# Reshaping a nanobody interface with TsaE

The target is tRNA threonylcarbamoyladenosine biosynthesis protein TsaE, from Gammaproteobacteria.

Target sequence: MKIENELEMLQAGAVFAKGLRPGLLIFLIGDLGAGKTTFVRGVLRALGHVGAVKSPTYNIVEPYELDNQLFYHFDLYRVSDAEELEYMGIRDYLRTDTISFVEWPDKGEGILPVADVVINFTINGTKRVLEMVAK

Starting nanobody, numbered sequentially along the chain: EVQLVESGGGLVQPGGSLRLSCAASGRIFFIIVAGWFRQAPGKGRELVASISNLTGRTYYPDSVEGRFTISRDNAKRMVYLQMNSLRAEDTAVYYCAADILDPGGEPNLYWGQGTQVTVSS

In silico complex, binder last:
Amino acid sequence: MKIENELEMLQAGAVFAKGLRPGLLIFLIGDLGAGKTTFVRGVLRALGHVGAVKSPTYNIVEPYELDNQLFYHFDLYRVSDAEELEYMGIRDYLRTDTISFVEWPDKGEGILPVADVVINFTINGTKRVLEMVAK
Amino acid sequence: EVQLVESGGGLVQPGGSLRLSCAASGRIFFIIVAGWFRQAPGKGRELVASISNLTGRTYYPDSVEGRFTISRDNAKRMVYLQMNSLRAEDTAVYYCAADILDPGGEPNLYWGQGTQVTVSS
């Protein structure tokens, strides 16, 4: 899937939101600036969230509750040891009734479960390419 | 400069109706989502209605479901909140908010100044 600009990335998130169900774990893989947070913003904006949407680089996790569905947005960029996720109680976040988006999931290797969906973000000049793999 | 300006607040009796308006102006490429928040004295800011321009979907919390209706006029860059069957607990300052892309493609969240709604007999 080729993405020409920010609005198209938001729209890709909005389309993805149509297939959401409780318990989904989604990994977002790509370099800084590849559009991972913009994609998450598109999902949340499609569902009517109006507040701030920023990657939780320092806080690791940011919750959102929309229409009685709890969402988590993780950014593991600053995680130096996957064991930090055990100390924060990551298992309490990744439940059958929550939906979680994880940026930089390789930082949690050995602790994170297998994702239901993996989205790869590739930078191509001013454009982006998305590849989605469902399990 | 993007600006959001609310109007239509005022004093109304319980059971009455009021229509709030929010005018958006400035360098706007696309309004991603717009919504209405309220803040009663001593309480936090609460979302009471939103509308997504990505999907056309509206959202309302249970506290106002069936009584409040958000709508829009994209040509006029207006967002409205129709409030019916008003109750004393709806008394608050109401704020318009929107996530807006500028022509350069940069999104920012904007807030209006607020308009007072008072429901009193």
């Amino acid at each position: 899937m080729k993405i020409e600009n920010e609005l198209e990335m938001l729209q890709a998130g909005a389309v993805f939101a149509k297939g959401l169900r409780p318990g989904l774990l989604i990994f977002l893989i790509g370099d800084l600036g590849a559009g991972k947070t913009t994609f998450v913003r598109g999902v949340l904006r499609a569902l009517g969230h109006v507040g701030a949407v920023k990657s939780p680089t320092y806080n690791i996790v940011e919750p959102y509750e929309l229409d009685n569905q709890l969402f988590y947005h993780f950014d593991l960029y600053r995680v130096s040891d996957a064991e930090e996720l055990e100390y924060m109680g990551i298992r309490d976040y990744l439940r059958t009734d929550t939906i979680s988006f994880v940026e930089w999931p390789d930082k949690g290797e050995g602790i994170l479960p297998v994702a239901d969906v993996v989205i790869n973000f590739t930078i191509n000049g001013t454009k982006r390419v998305l590849e989605m793999v469902a399990k | 400069e993007v600006q959001l300006v609310e109007s239509g607040g005022g004093l109304v009796q319980p059971g009455g109706s009021l229509r709030l308006s929010c005018a958006a102006s400035g360098r706007i490429f696309f309004i991603i989502v717009a919504g209405w928040f309220r803040q009663a004295p001593g309480k936090g800011r609460e979302l009471v209605a939103s509308i997504s321009n990505l999907t056309g979907r509206t959202y309302y919390p249970d506290s106002v479901e069936g009584r409040f209706t958000i709508s829009r006029d994209n040509a006029k860059r207006m967002v409205y909140l129709q409030m019916n069957s008003l109750r004393a607990e709806d008394t608050a300052v109401y704020y318009c908010a929107a996530d807006i892309l500028d022509p350069g493609g940069e999104p920012n969240l904007y807030w209006g100044q607020g308009t007072q709604v008072t429901v009193s007999s």

All structures and outcomes here are computed predictions, and none has been checked by experiment.

## CDR2 and the target's helix-to-loop junction

Step 1 combines F30R, S50P and L54F, and the variant underperforms badly in silico. In the starting design, F30 in CDR1 rests on target L7. In CDR2, S50 hydrogen-bonds to the backbone of target G48, while L54 nestles among target L10, A14, G42 and R45. The variant cannot be placed reliably, so its contacts are unknown. Charge beside a leucine, the loss of serine's hydroxyl or a crowding ring could each be responsible.

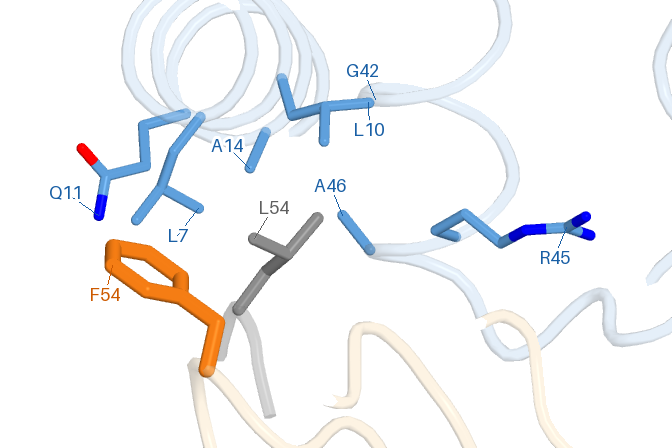
L54F overlaid on the earlier pose near target L10, A14 and R45, with the old side chain gray, the new one orange and target residues blue. In every panel, a dashed line is a polar contact in that particular model; some don't hold up in repeat predictions, and the text doesn't count them.

Step 2 tries R57L, A97S and L109V, and the modelled interaction gets much weaker. R57 in CDR2 and A97 in CDR3 only graze the target, whereas L109 in CDR3 lies against target V50 and G51. No dependable pose emerges. Valine may be too short to reach that loop, though the other substitutions could also matter.

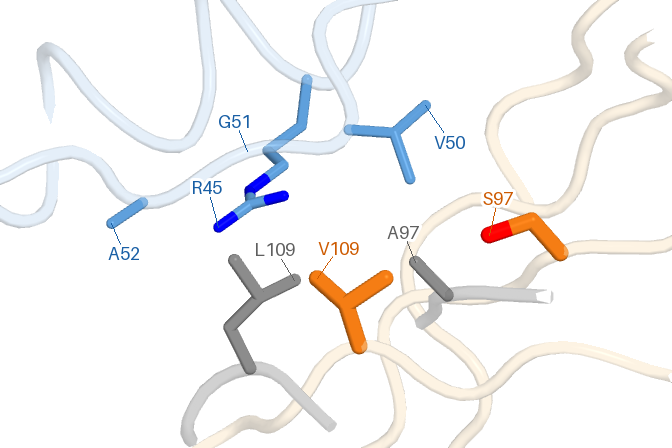
L109V and A97S near target V50, G51 and A52.

In step 3, T55D alone is predicted to weaken binding sharply. This CDR2 threonine sits against target A46 and hydrogen-bonds to its backbone. Aspartate cannot donate a hydrogen bond as a hydroxyl does, and its charge is costly to shield from water, which may be why the variant finds no convincing fit.

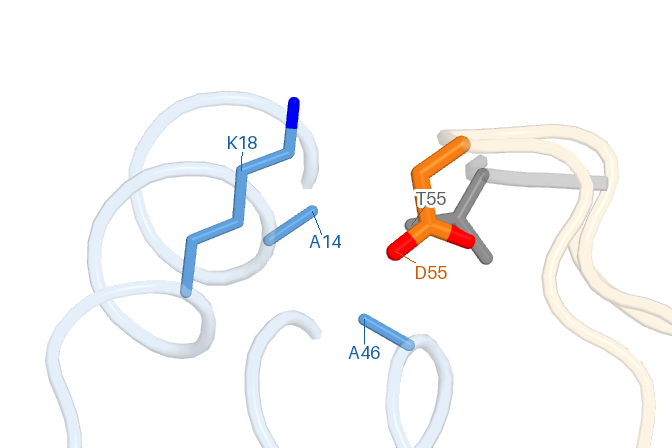
T55D beside target A14, K18 and A46.

## Around target R45

Step 4 brings R57Y, A98M and D99W, which together underperform by a wide margin in silico. Binder R57 and A98 make only glancing contact, but D99 in CDR3 forms a salt bridge with target R45. Tryptophan replaces that complementary charge with a large neutral ring, a plausible reason that the model cannot settle on a complex.

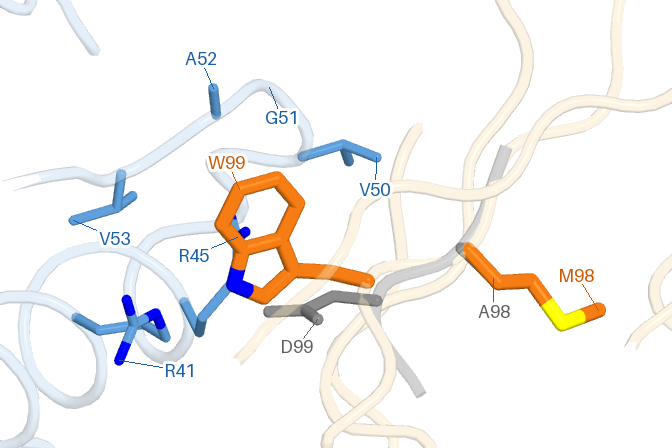
D99W and A98M overlaid on the earlier pose near target R41, R45 and V50.

With R57E, Y59L and D99E in step 5, the modelled interaction becomes far weaker. Glutamate keeps the charge facing target R45 but extends it by a carbon. Meanwhile, CDR2 gives up the Y59 ring that leans on target D67, and R57E puts a negative charge near that same acid. Either altered reach or repulsion could explain the uncertain pose. The starting design remains the current lead.

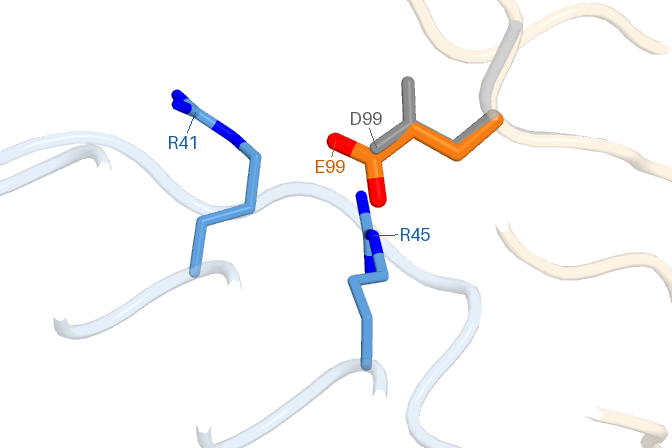
D99E overlaid on the earlier pose beside target R41 and R45.

Step 6 introduces V33I, P107A and N108S, and the variant outperforms the current lead in silico. In CDR1, I33 meets target R45, G48 and V50, just as valine does. In CDR3, A107 still brushes target E6 but loses proline's light touch on R41, and position 108 has no lasting contact before or after.

Isoleucine's extra carbon may fill its space better, or removing proline may relax CDR3, but these effects cannot be separated. The gain comes despite lost packing of binder F29 on target L7, S52 on target A46 and L54 on target R45. All three substitutions carry forward.

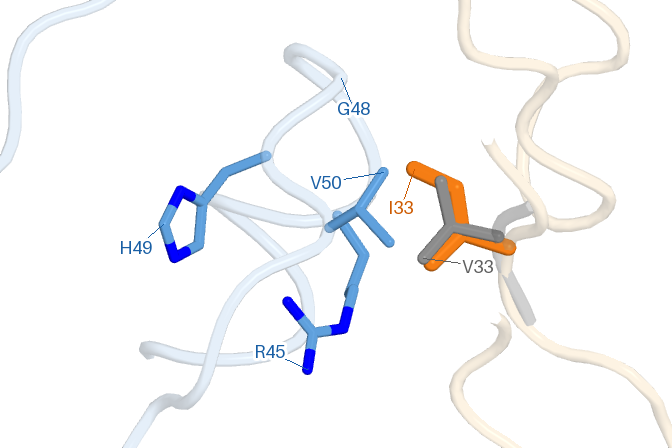
V33I among target R45, G48, H49 and V50.

## CDR3 and the flanking hydrophobic patches

Step 7, with D99P, G105I and A107V, is predicted to weaken binding greatly. Binder G105 and A107 merely skim target E6, while D99 pairs with target R45. Proline removes that charge and constrains the backbone, making it a likely suspect, although there is no trustworthy pose to inspect.

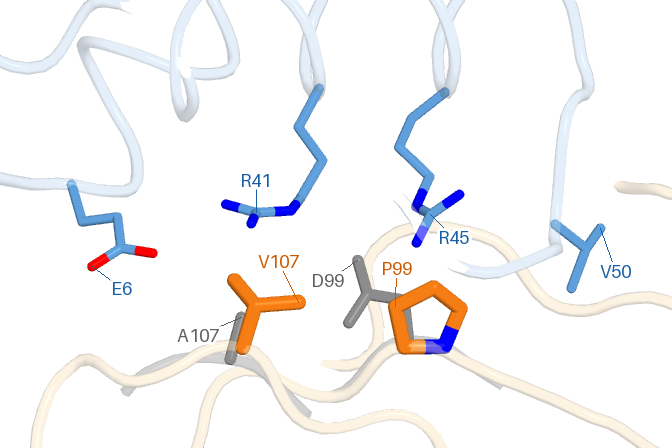
D99P and A107V overlaid on the earlier pose near target E6, R41 and R45.

Step 8 makes E106D, and the modelled interaction is essentially unchanged. Neither acid holds a steady contact with the target, so shortening this CDR3 side chain seems to matter little. The current lead keeps E106.

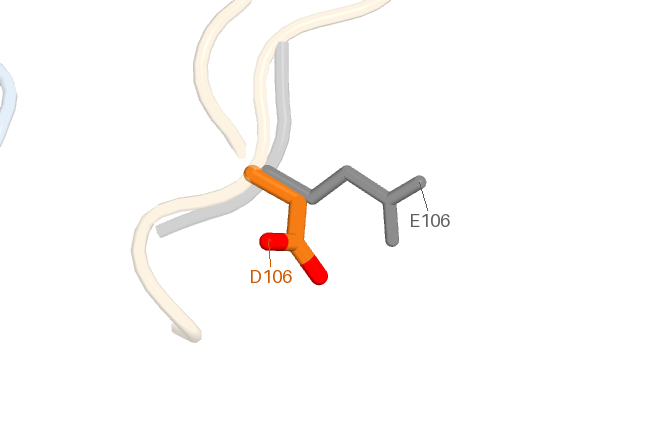
E106D, with no target residue close enough to draw.

In step 9, L54F, D99Y and L109Y underperform heavily in silico. The original residues engage different parts of the site: L54 meets target L10 and A14, D99 pairs with target R45, and L109 covers target V50 and G51. The variant has no clear placement. Aromatic rings may be too bulky here, and tyrosine cannot replace the salt bridge.

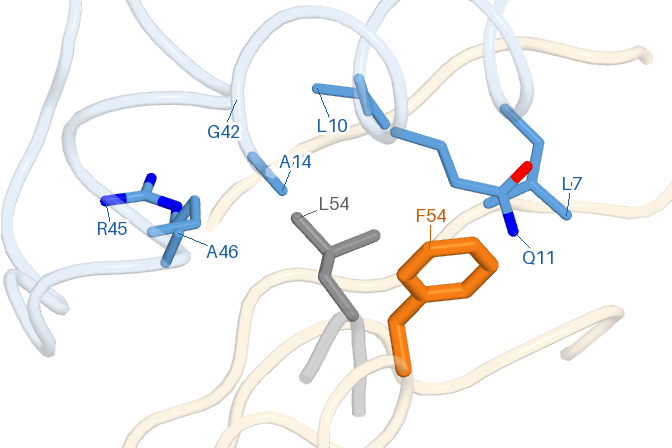
L54F overlaid on the earlier pose among target L10, A14, G42 and R45.

Step 10 combines F30N, I32T and A97G, and predicted binding weakens steeply. In CDR1, F30 covers target L7 and I32 lies against target L10 and R45, while binder A97 only just reaches target V50. Smaller, more polar side chains probably cover the target's leucines poorly, though the new contacts cannot be resolved.

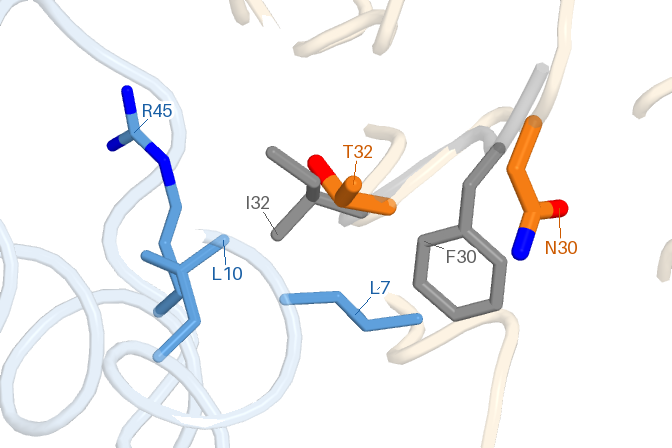
I32T and F30N overlaid on the earlier pose near target L7, L10 and R45.

Step 11 tests L109G by itself, and the modelled interaction gets far weaker. Glycine removes the side chain that rests on target V50 and G51, and no reliable pose remains. The loss can be assigned to this position, probably through missing hydrophobic packing and perhaps a floppier CDR3.

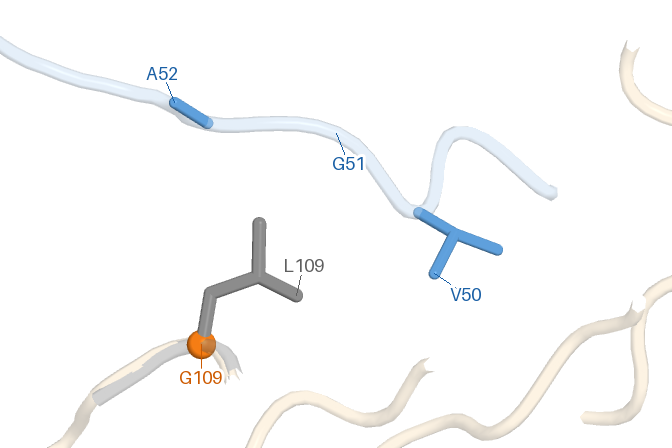
L109G overlaid on the earlier pose beside target V50, G51 and A52.

## The CDR2 edge near target D67

F30R, T55Y and Y59F make up step 12 and are predicted to weaken binding severely. In the current lead, F30 contacts target L7, T55 contacts target A46, and Y59 lies along target L66 and D67. Y59F removes only a hydroxyl, so charge at position 30 or bulk at 55 seems the likelier cause, but the complex is too uncertain to tell.

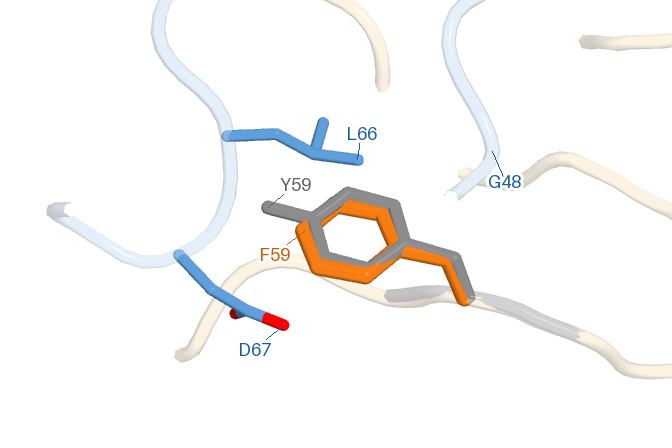
Y59F overlaid on the earlier pose near target G48, L66 and D67.

Step 13 tries F30I, Y59T and L109F, and the variant greatly underperforms in silico. I30 loses phenylalanine's steady contact with target L7. T59 gives up packing against target L66 and D67 and only grazes target L47 and G48. F109 still covers target V50 and G51, and binder R57 gains a salt bridge with target D67. The lost packing may outweigh that new ion pair, or F109 may fit less well despite keeping its neighbours.

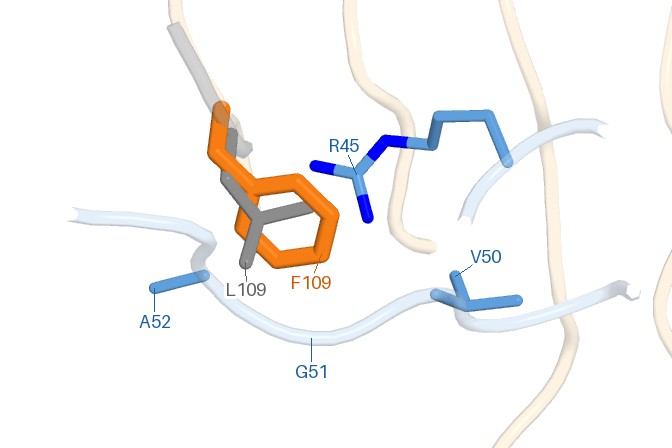
L109F beside target R45, V50, G51 and A52.

In step 14, G56D alone is predicted to strengthen binding. Neither glycine nor aspartate at this CDR2 position has a persistent target contact, so the contacts do not explain the gain. An effect on loop shape or longer-range electrostatics is possible. D56 joins the current lead.

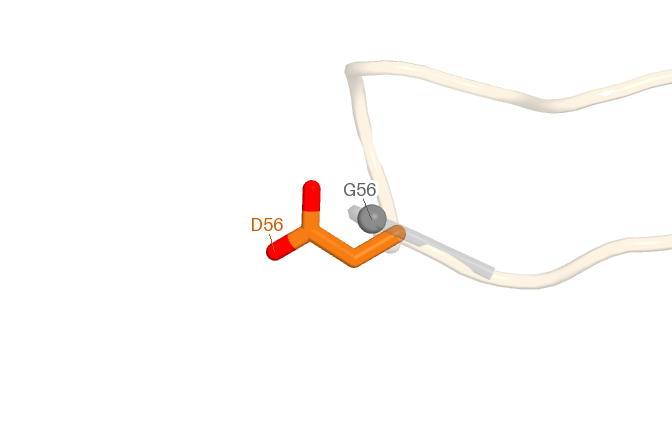
G56D, with no target residue near enough to show.

Step 15 combines A34W, Y59V and E106R, and the modelled interaction gets stronger. In CDR1, W34 only brushes target V50, as alanine does. V59 trades tyrosine's packing on target D67 for light contact with target L47 and G48, and position 106 still has no steady partner.

Other contacts shift too. Binder F29 returns to target L7, T55 regains its hydrogen bond to the backbone of target A46, and R57 settles against target L47. The nanobody's own framework L47 loses its packing on target V50. The benefit may come from this reseating, with no single substitution clearly responsible. All three carry forward.

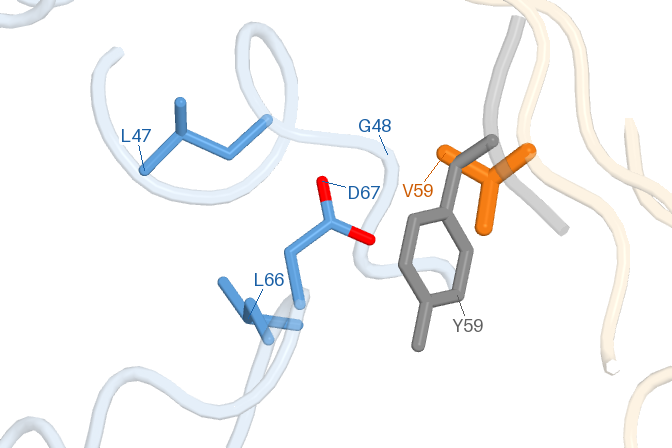
Y59V near target L47, G48, L66 and D67.

## The helical surface around target L10 and A14

Step 16 makes W34V, L54N and L101N, which underperform markedly in silico. Binder W34 has little direct contact, but L54 sits among target L10, A14, G42 and R45, and L101 in CDR3 rests on target E6 and L7. No stable placement is found. Asparagine's polar amide plausibly suits these largely nonpolar contacts less well than leucine does.

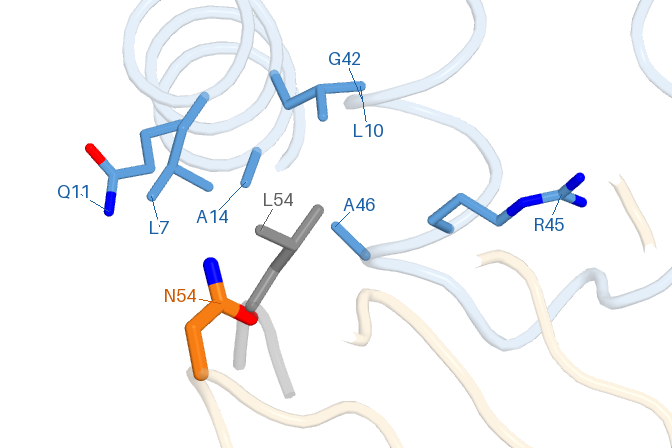
L54N overlaid on the earlier pose among target L10, A14, G42 and R45.

With F30Y, G35F and L54E in step 17, predicted binding is much weaker. F30Y adds a hydroxyl to the ring on target L7, G35F adds bulk where CDR1 skims target V50, and L54E brings charge toward target L10 and A14. Crowding or buried charge could be the cause, but the pose is too doubtful to decide. The current lead stands.

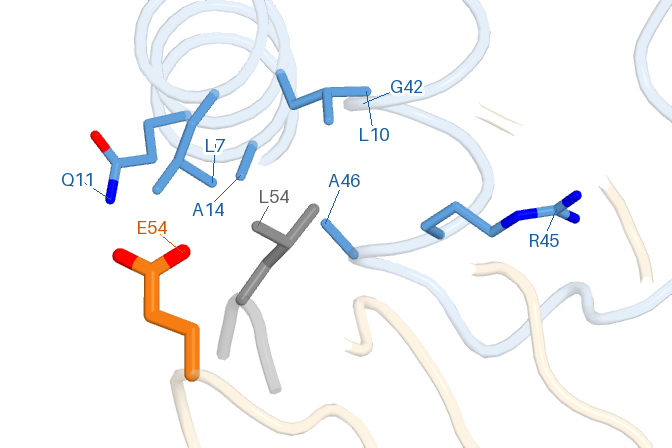
L54E overlaid on the earlier pose near target L10, A14, G42 and R45.

## What TsaE wants from a binder

The best design comes from step 15 and carries V33I, A34W, G56D, Y59V, E106R, P107A and N108S. It far outperforms the starting nanobody in silico, and its interface is predicted with confidence.

Final sequence: EVQLVESGGGLVQPGGSLRLSCAASGRIFFIIIWGWFRQAPGKGRELVASISNLTDRTVYPDSVEGRFTISRDNAKRMVYLQMNSLRAEDTAVYYCAADILDPGGRASLYWGQGTQVTVSS

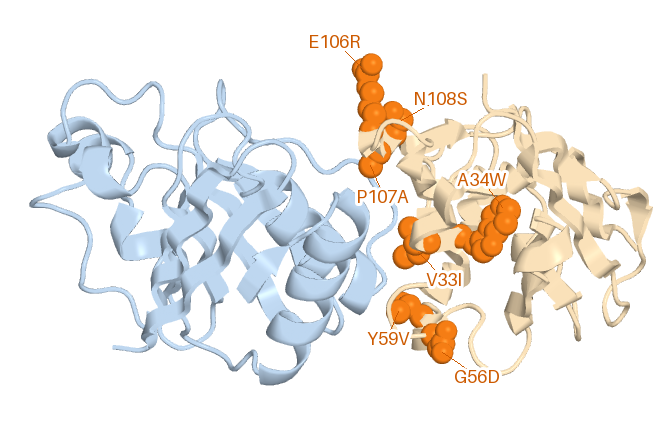
The final complex, with the target pale blue, the binder pale orange and side chains that differ from the start as orange spheres.

The predictions favor hydrophobic cover over two patches. Binder F29, F30, I32, L54 and L101 cover the helical surface around target L7, L10 and A14, while binder I33, F37 and L109 gather around target V50. Leucine is the preferred residue among those tried at positions 54 and 109, as is phenylalanine at 30.

They also favor small hydroxyl side chains at binder positions 50, 52 and 55, which hydrogen-bond to the backbone of target G48, R45 and A46, respectively. Complementary charges complete the final interface, with binder D99 bridging to target R41 and R45, and binder R57 to target D67.

The models argue most directly against aspartate at binder position 55 and glycine at 109, each tested alone. Every variant that replaces F30, L54 or D99 also fares poorly, though always alongside other substitutions. The predicted gains come from designs that keep these residues and make either conservative changes within the interface or changes around its edge.